# Nanobody edits at a strand-and-loop surface of a plasmid stabilization protein

The binder covers several strands and an adjoining glycine-rich loop on its target, a plasmid stabilization system protein from Halobacteria. This surface mixes nonpolar and charged side chains, with a helix at one edge. All structures and binding effects described here are computed, not measured.

Target sequence: MPSSDDWTWAFTSQAADQFENLDAHVQDRIVSKLDEVVGSEWRDPDDFLEPLTGGPFSKLRVGQYRLACVLDRESSVLEVHRIEHRSGAYTADD

Starting nanobody (VHH): EVQLVESGGGLVQPGGSLTLSCAASGFTFSTSFMAWYRQAPGKKRELVAGVLVSGLKLYMDSVKGRFTISRDNAKNSVYLQMNSLRAEDTAVYYCAALDEPRIDSEEYYWGQGTLVTVSS

A model of the two together, with the target as the first chain:
Amino acid sequence: MPSSDDWTWAFTSQAADQFENLDAHVQDRIVSKLDEVVGSEWRDPDDFLEPLTGGPFSKLRVGQYRLACVLDRESSVLEVHRIEHRSGAYTADD
Amino acid sequence: EVQLVESGGGLVQPGGSLTLSCAASGFTFSTSFMAWYRQAPGKKRELVAGVLVSGLKLYMDSVKGRFTISRDNAKNSVYLQMNSLRAEDTAVYYCAALDEPRIDSEEYYWGQGTLVTVSS
């Protein structure tokens, strides 16, 4: 049966590339957290998110990592736009 | 050096239209969140419209159906079409970009602003 919440999550292309470069253990934690956020347990993903100042992005904490997210309420999708380590030490750019 | 240069502001009568343009350089435009903000005297700067990398467009409620944001990645430009203008739309409009920021210390780039005055 489809969830009554109808929320799902998705990576942008850049976030997917960042995700693919992470250790499997970190990948598992991120997926588990995203599944928790969109699950019916809480009704609204907003309860897990911290708004970032001045814009539409919110932060989701997963261990030492932070995910920049936007809620697309029309499609009920939590879009993950970036994944960053808290210290900023991991970089995917050149 | 990052530059955002707005144009298209001016004086217009209520019910009129204006097109704002913003030419961007010095950062990777195609992967940036681009937006228009505005600030009226005595008020906080507020997000008017934004366009995400995913293509999702966001509008404040008071401008929905009247304003349209668009981006042209080939020209590194973002536009705001403003129709059915009202006195309360009077403000300085700022182009803004959020380029590859660290999540814990997001820093927007800002243009100098272009004044829009809606008055009879």
């Amino acid at each position: 049966m489809p969830s009554s919440d109808d929320w799902t999550w998705a990576f942008t292309s850049q976030a997917a590339d960042q995700f693919e470069n992470l250790d499997a253990h970190v990948q598992d934690r991120i997926v588990s957290k995203l599944d928790e956020v969109v699950g019916s347990e809480w009704r609204d993903p907003d309860d897990f998110l911290e708004p970032l100042t001045g814009g539409p992005f919110s932060k989701l904490r997963v261990g030492q990592y932070r995910l920049a997210c936007v809620l697309d309420r029309e499609s009920s999708v939590l879009e993950v736009h970036r994944i960053e380590h808290r210290s900023g030490a991991y970089t995917a750019d050149d | 050096e990052v530059q955002l240069v707005e144009s298209g502001g001016g004086l217009v009568q209520p019910g009129g239209s204006l097109t704002l343009s913003c030419a961007a350089s010095g950062f990777t435009f195609s992967t940036s969140f681009m937006a228009w903000y505005r600030q009226a005297p005595g008020k906080k700067r507020e997000l008017v419209a934004g366009v995400l990398v995913s293509g999702l467009k966001l509008y404040m409620d008071s401008v929905k159906g009247r304003f349209t944001i668009s981006r042209d990645n080939a020209k590194n430009s973002v536009y705001l079409q403003m129709n059915s203008l009202r006195a309360e739309d009077t403000a300085v409009y700022y182009c803004a970009a959020l380029d590859e920021p660290r999540i814990d210390s997001e820093e927007y780039y800002w243009g100098q602003g272009t004044l829009v005055t809606v008055s009879s």

Numbering is sequential along each chain and follows no antibody scheme. Each candidate is made from the working design, the best so far, and compared with it.

## CDR2 and CDR3 against the strands

Candidate 1 makes the edit Leu52→Trp in CDR2, where the leucine rests against target Phe57, Val70 and His81. The result is a predicted loss. The complex cannot be modelled reliably, perhaps because the indole is too bulky for the space that leucine fills.

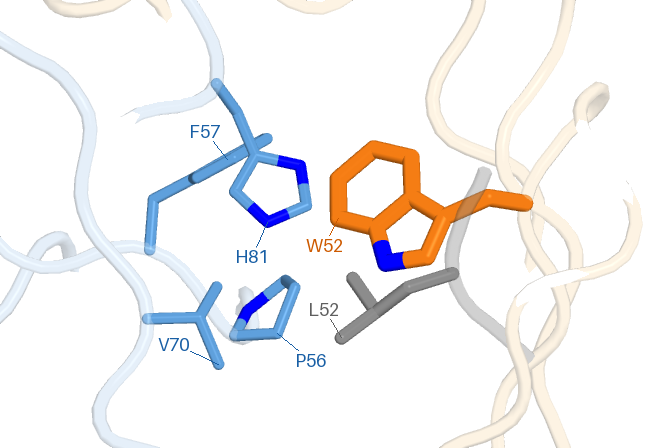
Binder Leu52→Trp, with the old side chain in gray, the new one in orange, and target Pro56, Phe57, Val70 and His81 in blue. Dashes in these pictures mark polar contacts in a single prediction; the text counts only contacts that most of the models share.

Candidate 2 carries Pro101→Asn/Arg102→Glu in CDR3. The proline only grazes target Arg82 and Glu84, and the arginine grazes Glu84. Predicted binding is essentially unchanged. Asn101 hydrogen-bonds to target Gln14, while Glu102 finds no steady partner. Binder Glu100 picks up target Phe57 and His81, and binder Lys64 forms a salt bridge with target Glu74, but binder Ile103 leaves target Lys59, Arg66 and Leu67. These shifts may cancel, and the starting design stays.

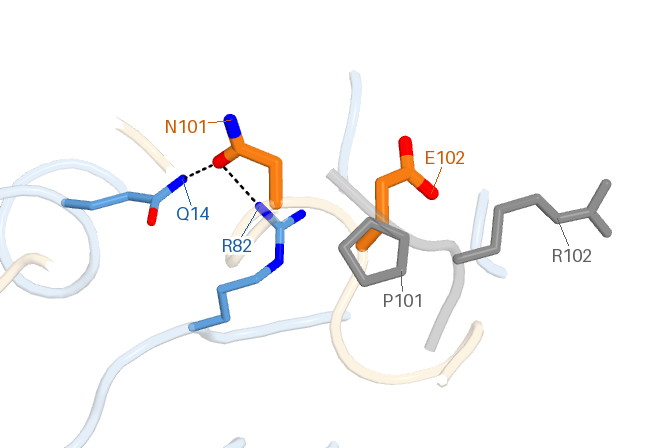
Pro101→Asn/Arg102→Glu near target Gln14 and Arg82, with the old binder laid onto the new pose.

Candidate 3 replaces the same lightly contacting proline through Pro101→Arg. It brings a predicted gain and becomes the working design. Arg101 makes a backbone hydrogen bond to target Arg82, binder Glu100 engages target Gln14 and Phe57, and binder Leu58 reaches target Val70. Binder Ile103 again leaves target Lys59, Arg66 and Leu67. Proline restricts the backbone and lacks an amide hydrogen, so its removal may help, although the neutral result with Asn101 and Glu102 suggests that the replacement or its neighbor also matters.

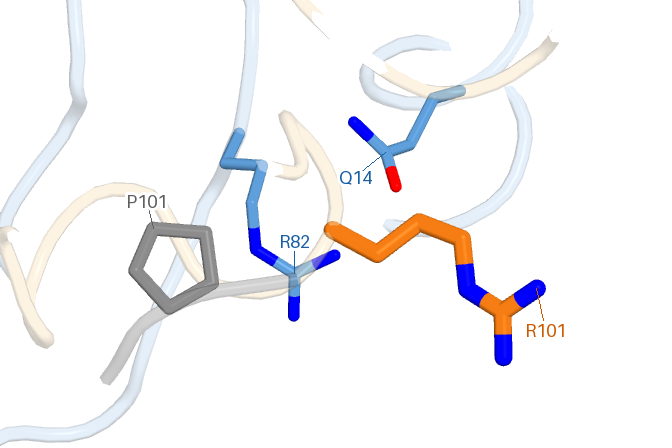
Pro101→Arg near target Gln14 and Arg82, with the old binder superimposed on the new pose.

Candidate 4 combines Ser54→Thr/Ile103→Val. In CDR2 the serine hydrogen-bonds to target Glu79, and in CDR3 the isoleucine now lies against target Phe57 and Ala68. A predicted loss follows, with no dependable placement of the binder. Threonine's extra methyl group could crowd the hydrogen bond, or valine could bury too little surface, but the two effects cannot be separated.

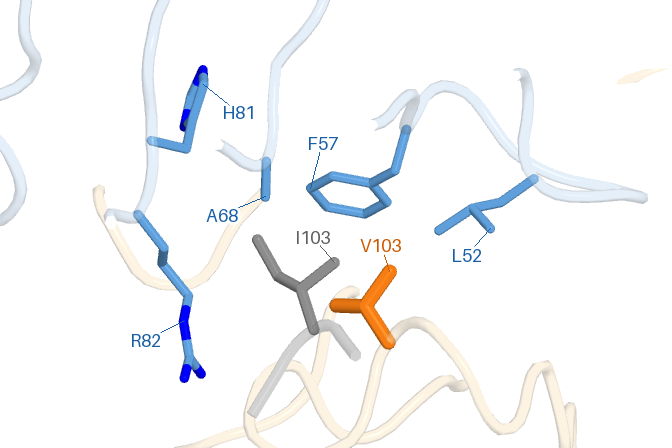
Ile103→Val beside target Leu52, Phe57, Ala68, His81 and Arg82.

Candidate 5, Leu56→Ile/Ile103→Leu, changes the CDR2 leucine that touches target Asp72 and the isoleucine on target Phe57 and Ala68. This too is a predicted loss, and the binding geometry is uncertain. Both edits preserve size and nonpolar character, which suggests that side-chain branching matters at one or both positions.

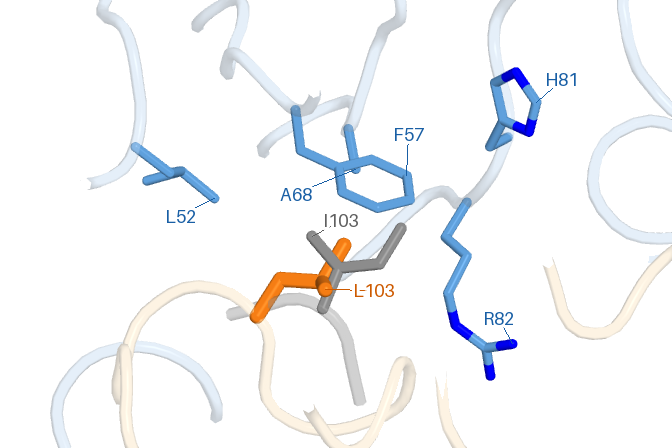
Ile103→Leu beside target Leu52, Phe57, Ala68, His81 and Arg82.

## The middle of CDR3

Candidate 6 introduces Ile103→Val/Asp104→Phe. The isoleucine contacts target Phe57 and Ala68, and the aspartate forms a salt bridge with target Lys59. The predicted gain is large, and both edits join Arg101 in the working design. Val103 sits against target Phe57 and Arg82, while Phe104 spreads across target Leu52, Lys59, Arg66, Leu67, Ala68 and Glu84. Nonpolar residues and the hydrocarbon stems of charged ones can together cradle a ring, and covering them plausibly outweighs an exposed salt bridge. This pair alone does not divide the credit between its edits.

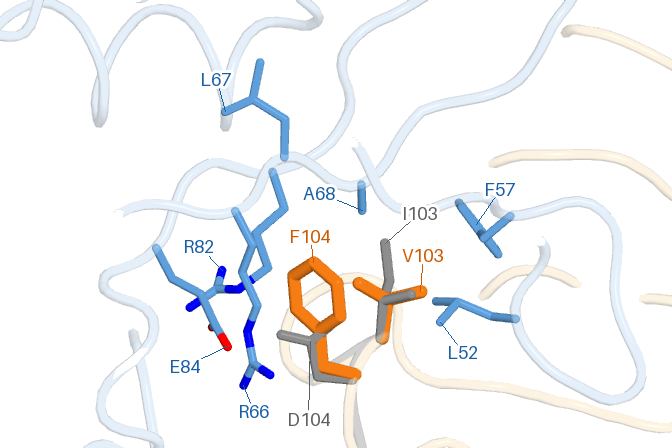
Ile103→Val/Asp104→Phe among target Leu52, Phe57, Arg66, Leu67, Ala68, Arg82 and Glu84.

In candidate 7, Phe104→Glu puts an acid in place of the ring on that patch. The outcome is a large predicted loss. Glu104 retains packing only with target Lys59 and lies near the like charge of target Glu84. Binder Leu52 also loses target Val70, and binder Val103 loses target Arg82. This single edit shows that the phenylalanine matters, probably through burial, with repulsion perhaps adding to the cost.

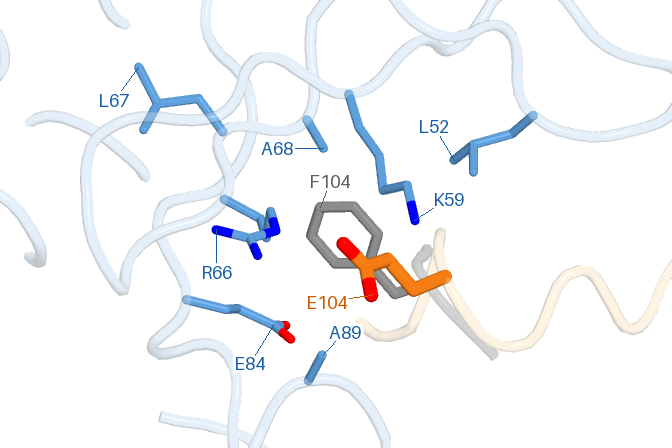
Phe104→Glu among target Leu52, Lys59, Arg66, Leu67, Ala68, Glu84 and Ala89.

Candidate 8, Arg102→Gly/Phe104→Ile, replaces an arginine with no lasting target contact and the ring that spans target Leu52 to Glu84. It produces a large predicted loss. Gly102 has no steady partner, and Ile104 keeps only target Arg66, Ala68 and Glu84. Binder Glu100 leaves target Phe57 and His81 and takes over the backbone bond to target Arg82 from binder Arg101, which now lies near that like charge. Isoleucine probably covers too little of the patch, and glycine may loosen the loop.

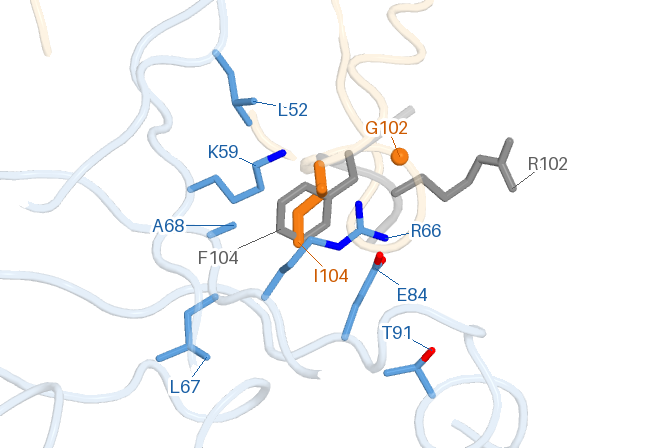
Arg102→Gly/Phe104→Ile with target Leu52, Lys59, Arg66, Leu67, Ala68, Glu84 and Thr91.

## CDR3 across the glycine-rich loop and the strands

Candidate 9 applies Tyr108→Leu to a CDR3 tyrosine that skims the target loop from Thr53 to Pro56. The prediction hardly moves, and the edit is not kept. Leu108 settles on target Gly54, but binder Leu52, Ser54 and Glu100 lose contacts with target Val70, Glu79 and His81, respectively. Closer packing here may be offset by those changes.

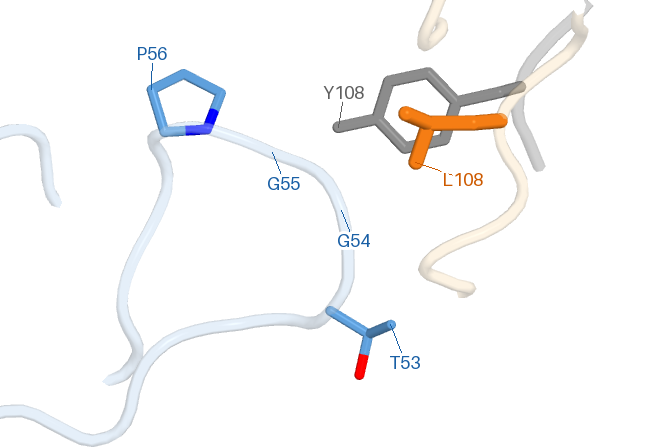
Tyr108→Leu beside target Thr53, Gly54, Gly55 and Pro56.

Candidate 10 carries Leu98→Trp/Phe104→Asp, altering the CDR3 leucine on target Phe57 and the ring on the patch around target Ala68. A large predicted loss results, and no trustworthy pose emerges. Aspartate gives up the ring's nonpolar surface and tryptophan may crowd target Phe57, but neither cost is isolated.

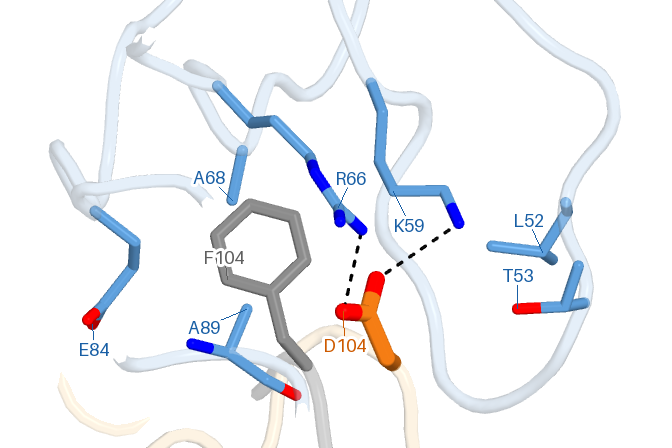
Phe104→Asp with target Leu52, Thr53, Lys59, Arg66, Ala68, Glu84 and Ala89.

Candidate 11 reverses a CDR3 charge with Glu106→Lys. The glutamate leans on target Thr53 and hydrogen-bonds to its backbone. There is no clear predicted gain or loss, so glutamate stays. Lys106 merely brushes target Leu52 and Thr53, suggesting that the hydrogen bond contributes little.

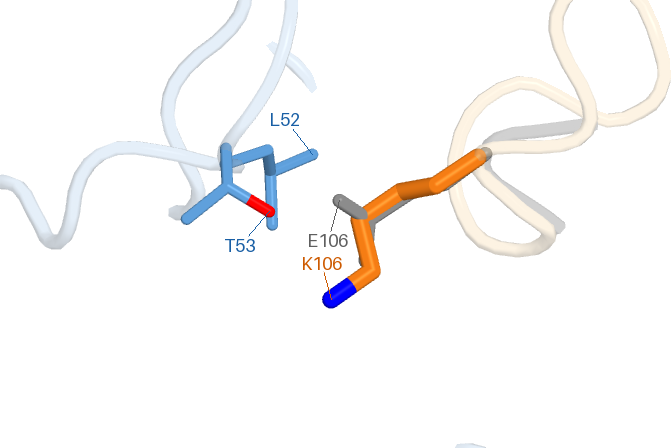
Glu106→Lys next to target Leu52 and Thr53.

Candidate 12 is Arg101→Asp/Phe104→Val. The arginine bonds through its backbone to target Arg82, and the phenylalanine covers the patch around target Ala68. Together the edits give a large predicted loss. Asp101 forms a salt bridge with target Arg82, but Val104 touches only target Glu84. Binder Glu100 trades target Phe57 and His81 for a backbone bond to Arg82. The new charge pair apparently cannot make up for the missing packing.

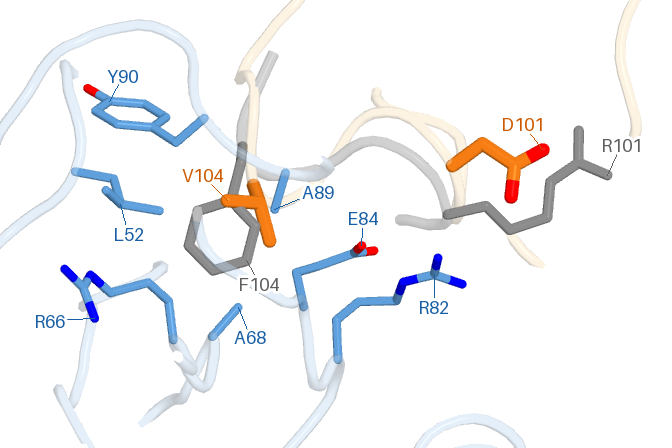
Arg101→Asp/Phe104→Val with target Leu52, Arg66, Ala68, Arg82, Glu84, Ala89 and Tyr90.

Candidate 13, Leu58→Ile/Tyr108→Asn, changes the CDR2 leucine on target Pro56 and the tyrosine that skims the same loop. It registers a predicted loss. Ile58 keeps target Pro56, and Asn108 hydrogen-bonds to the backbone of target Gly54. Binder Phe33 and Leu52 add contacts on that loop, but binder Leu52 and Glu100 lose target His81, and binder Ser54 loses target Glu79. The binder may be shifting toward the loop at the expense of the strands.

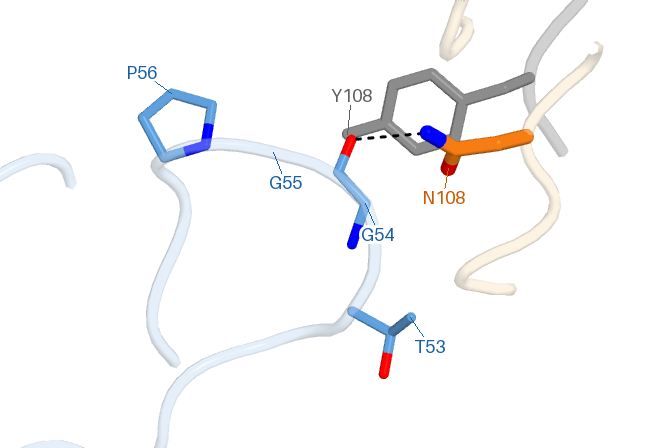
Tyr108→Asn beside target Thr53, Gly54, Gly55 and Pro56.

## CDR3 and CDR1 side chains

Candidate 14 makes the edit Arg102→Gln, at a position with no persistent target contact. Predicted binding stays level, and the arginine is retained. Glutamine likewise finds no partner, consistent with a side chain that contributes little to the interface.

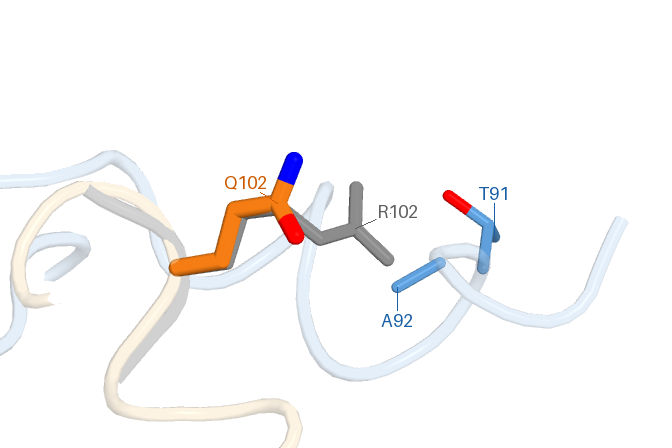
Arg102→Gln with target Thr91 and Ala92.

Candidate 15, Phe104→Ser, substitutes a small polar residue for the ring lying among target Leu52, Leu67, Ala68 and their charged neighbors. The predicted loss is large. Ser104 hydrogen-bonds to target Glu84 but keeps none of the packing. Because serine is uncharged, lost burial seems enough to explain the drop without any repulsion.

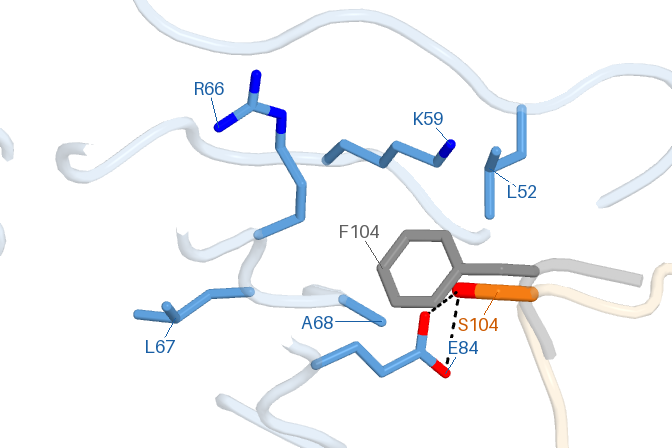
Phe104→Ser among target Leu52, Lys59, Arg66, Leu67, Ala68 and Glu84.

Candidate 16 places Phe33→Val in CDR1, where the ring rests on target Pro56 and Phe57. The edit leads to a predicted loss. Val33 holds only Phe57. In the binder framework, Tyr37 moves its hydrogen bonding from the backbone of target Gly54 to those of Thr53 and Gly55, and binder Leu47 meets Gly55. Binder Leu52 loses target His81. The smaller side chain probably lets the target loop settle into a less favorable fit.

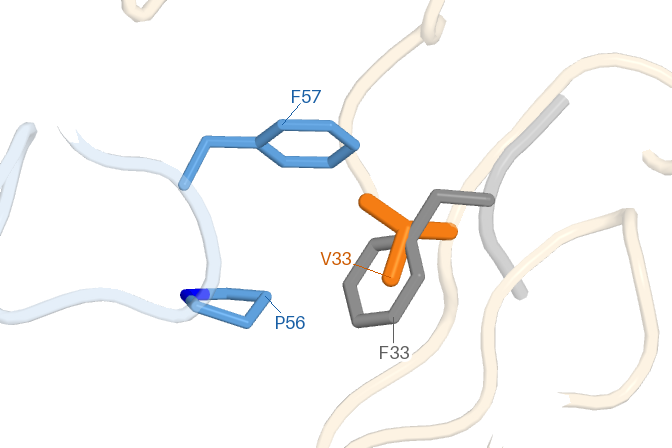
Phe33→Val against target Pro56 and Phe57.

Candidate 17, Phe104→Lys, puts a flexible cation where the ring contacts the patch that includes target Lys59, Arg66 and Glu84. It yields a large predicted loss, and the binder's position is left unresolved. Lysine lacks a flat nonpolar face, and the target's nearby positive charges may repel it despite the possible pairing with Glu84.

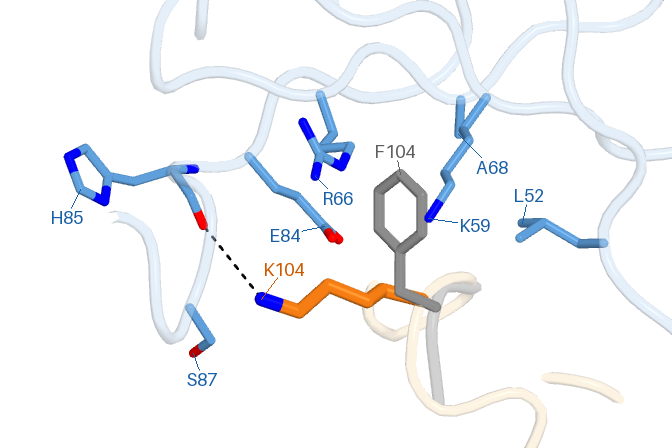
Phe104→Lys with target Leu52, Lys59, Arg66, Ala68, Glu84, His85 and Ser87.

## The whole interface

The best design overall is candidate 6, which carries Pro101→Arg/Ile103→Val/Asp104→Phe. It shows a large predicted gain over the start, and its interface is modelled with moderate confidence.

Final sequence: EVQLVESGGGLVQPGGSLTLSCAASGFTFSTSFMAWYRQAPGKKRELVAGVLVSGLKLYMDSVKGRFTISRDNAKNSVYLQMNSLRAEDTAVYYCAALDERRVFSEEYYWGQGTLVTVSS

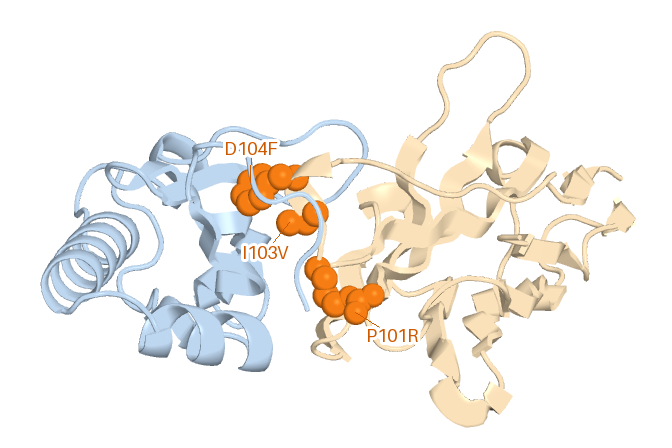
The final complex, with the target in pale blue, the binder in pale orange and the side chains that differ from the start as orange spheres.

Above all, the predictions favor phenylalanine at binder position 104, covering target Leu52, Leu67 and Ala68 along with Lys59, Arg66 and Glu84. Every candidate that replaces it with a charged, small polar or branched aliphatic residue shows a large predicted loss, though other aromatics are untested. Nearby, they favor Arg101 over proline, with its backbone bonded to target Arg82, and Glu100 in contact with target Gln14, Phe57 and His81. Valine fits at 103 beside the ring, but has no demonstrated benefit of its own.

Around target Pro56 and Phe57, the favored binder side chains are phenylalanine at 33 rather than valine, and leucine at 52 rather than tryptophan. Binder Ser54, Leu56, Leu58 and Leu98 are reasonable to retain, although the evidence comes only from paired edits. Binder positions 102, 106 and 108 tolerate the single edits tried. The main things to avoid are shrinking the aromatic contacts at 33 and 104, adding bulk against target Phe57, and trading broad packing for a lone hydrogen bond or salt bridge.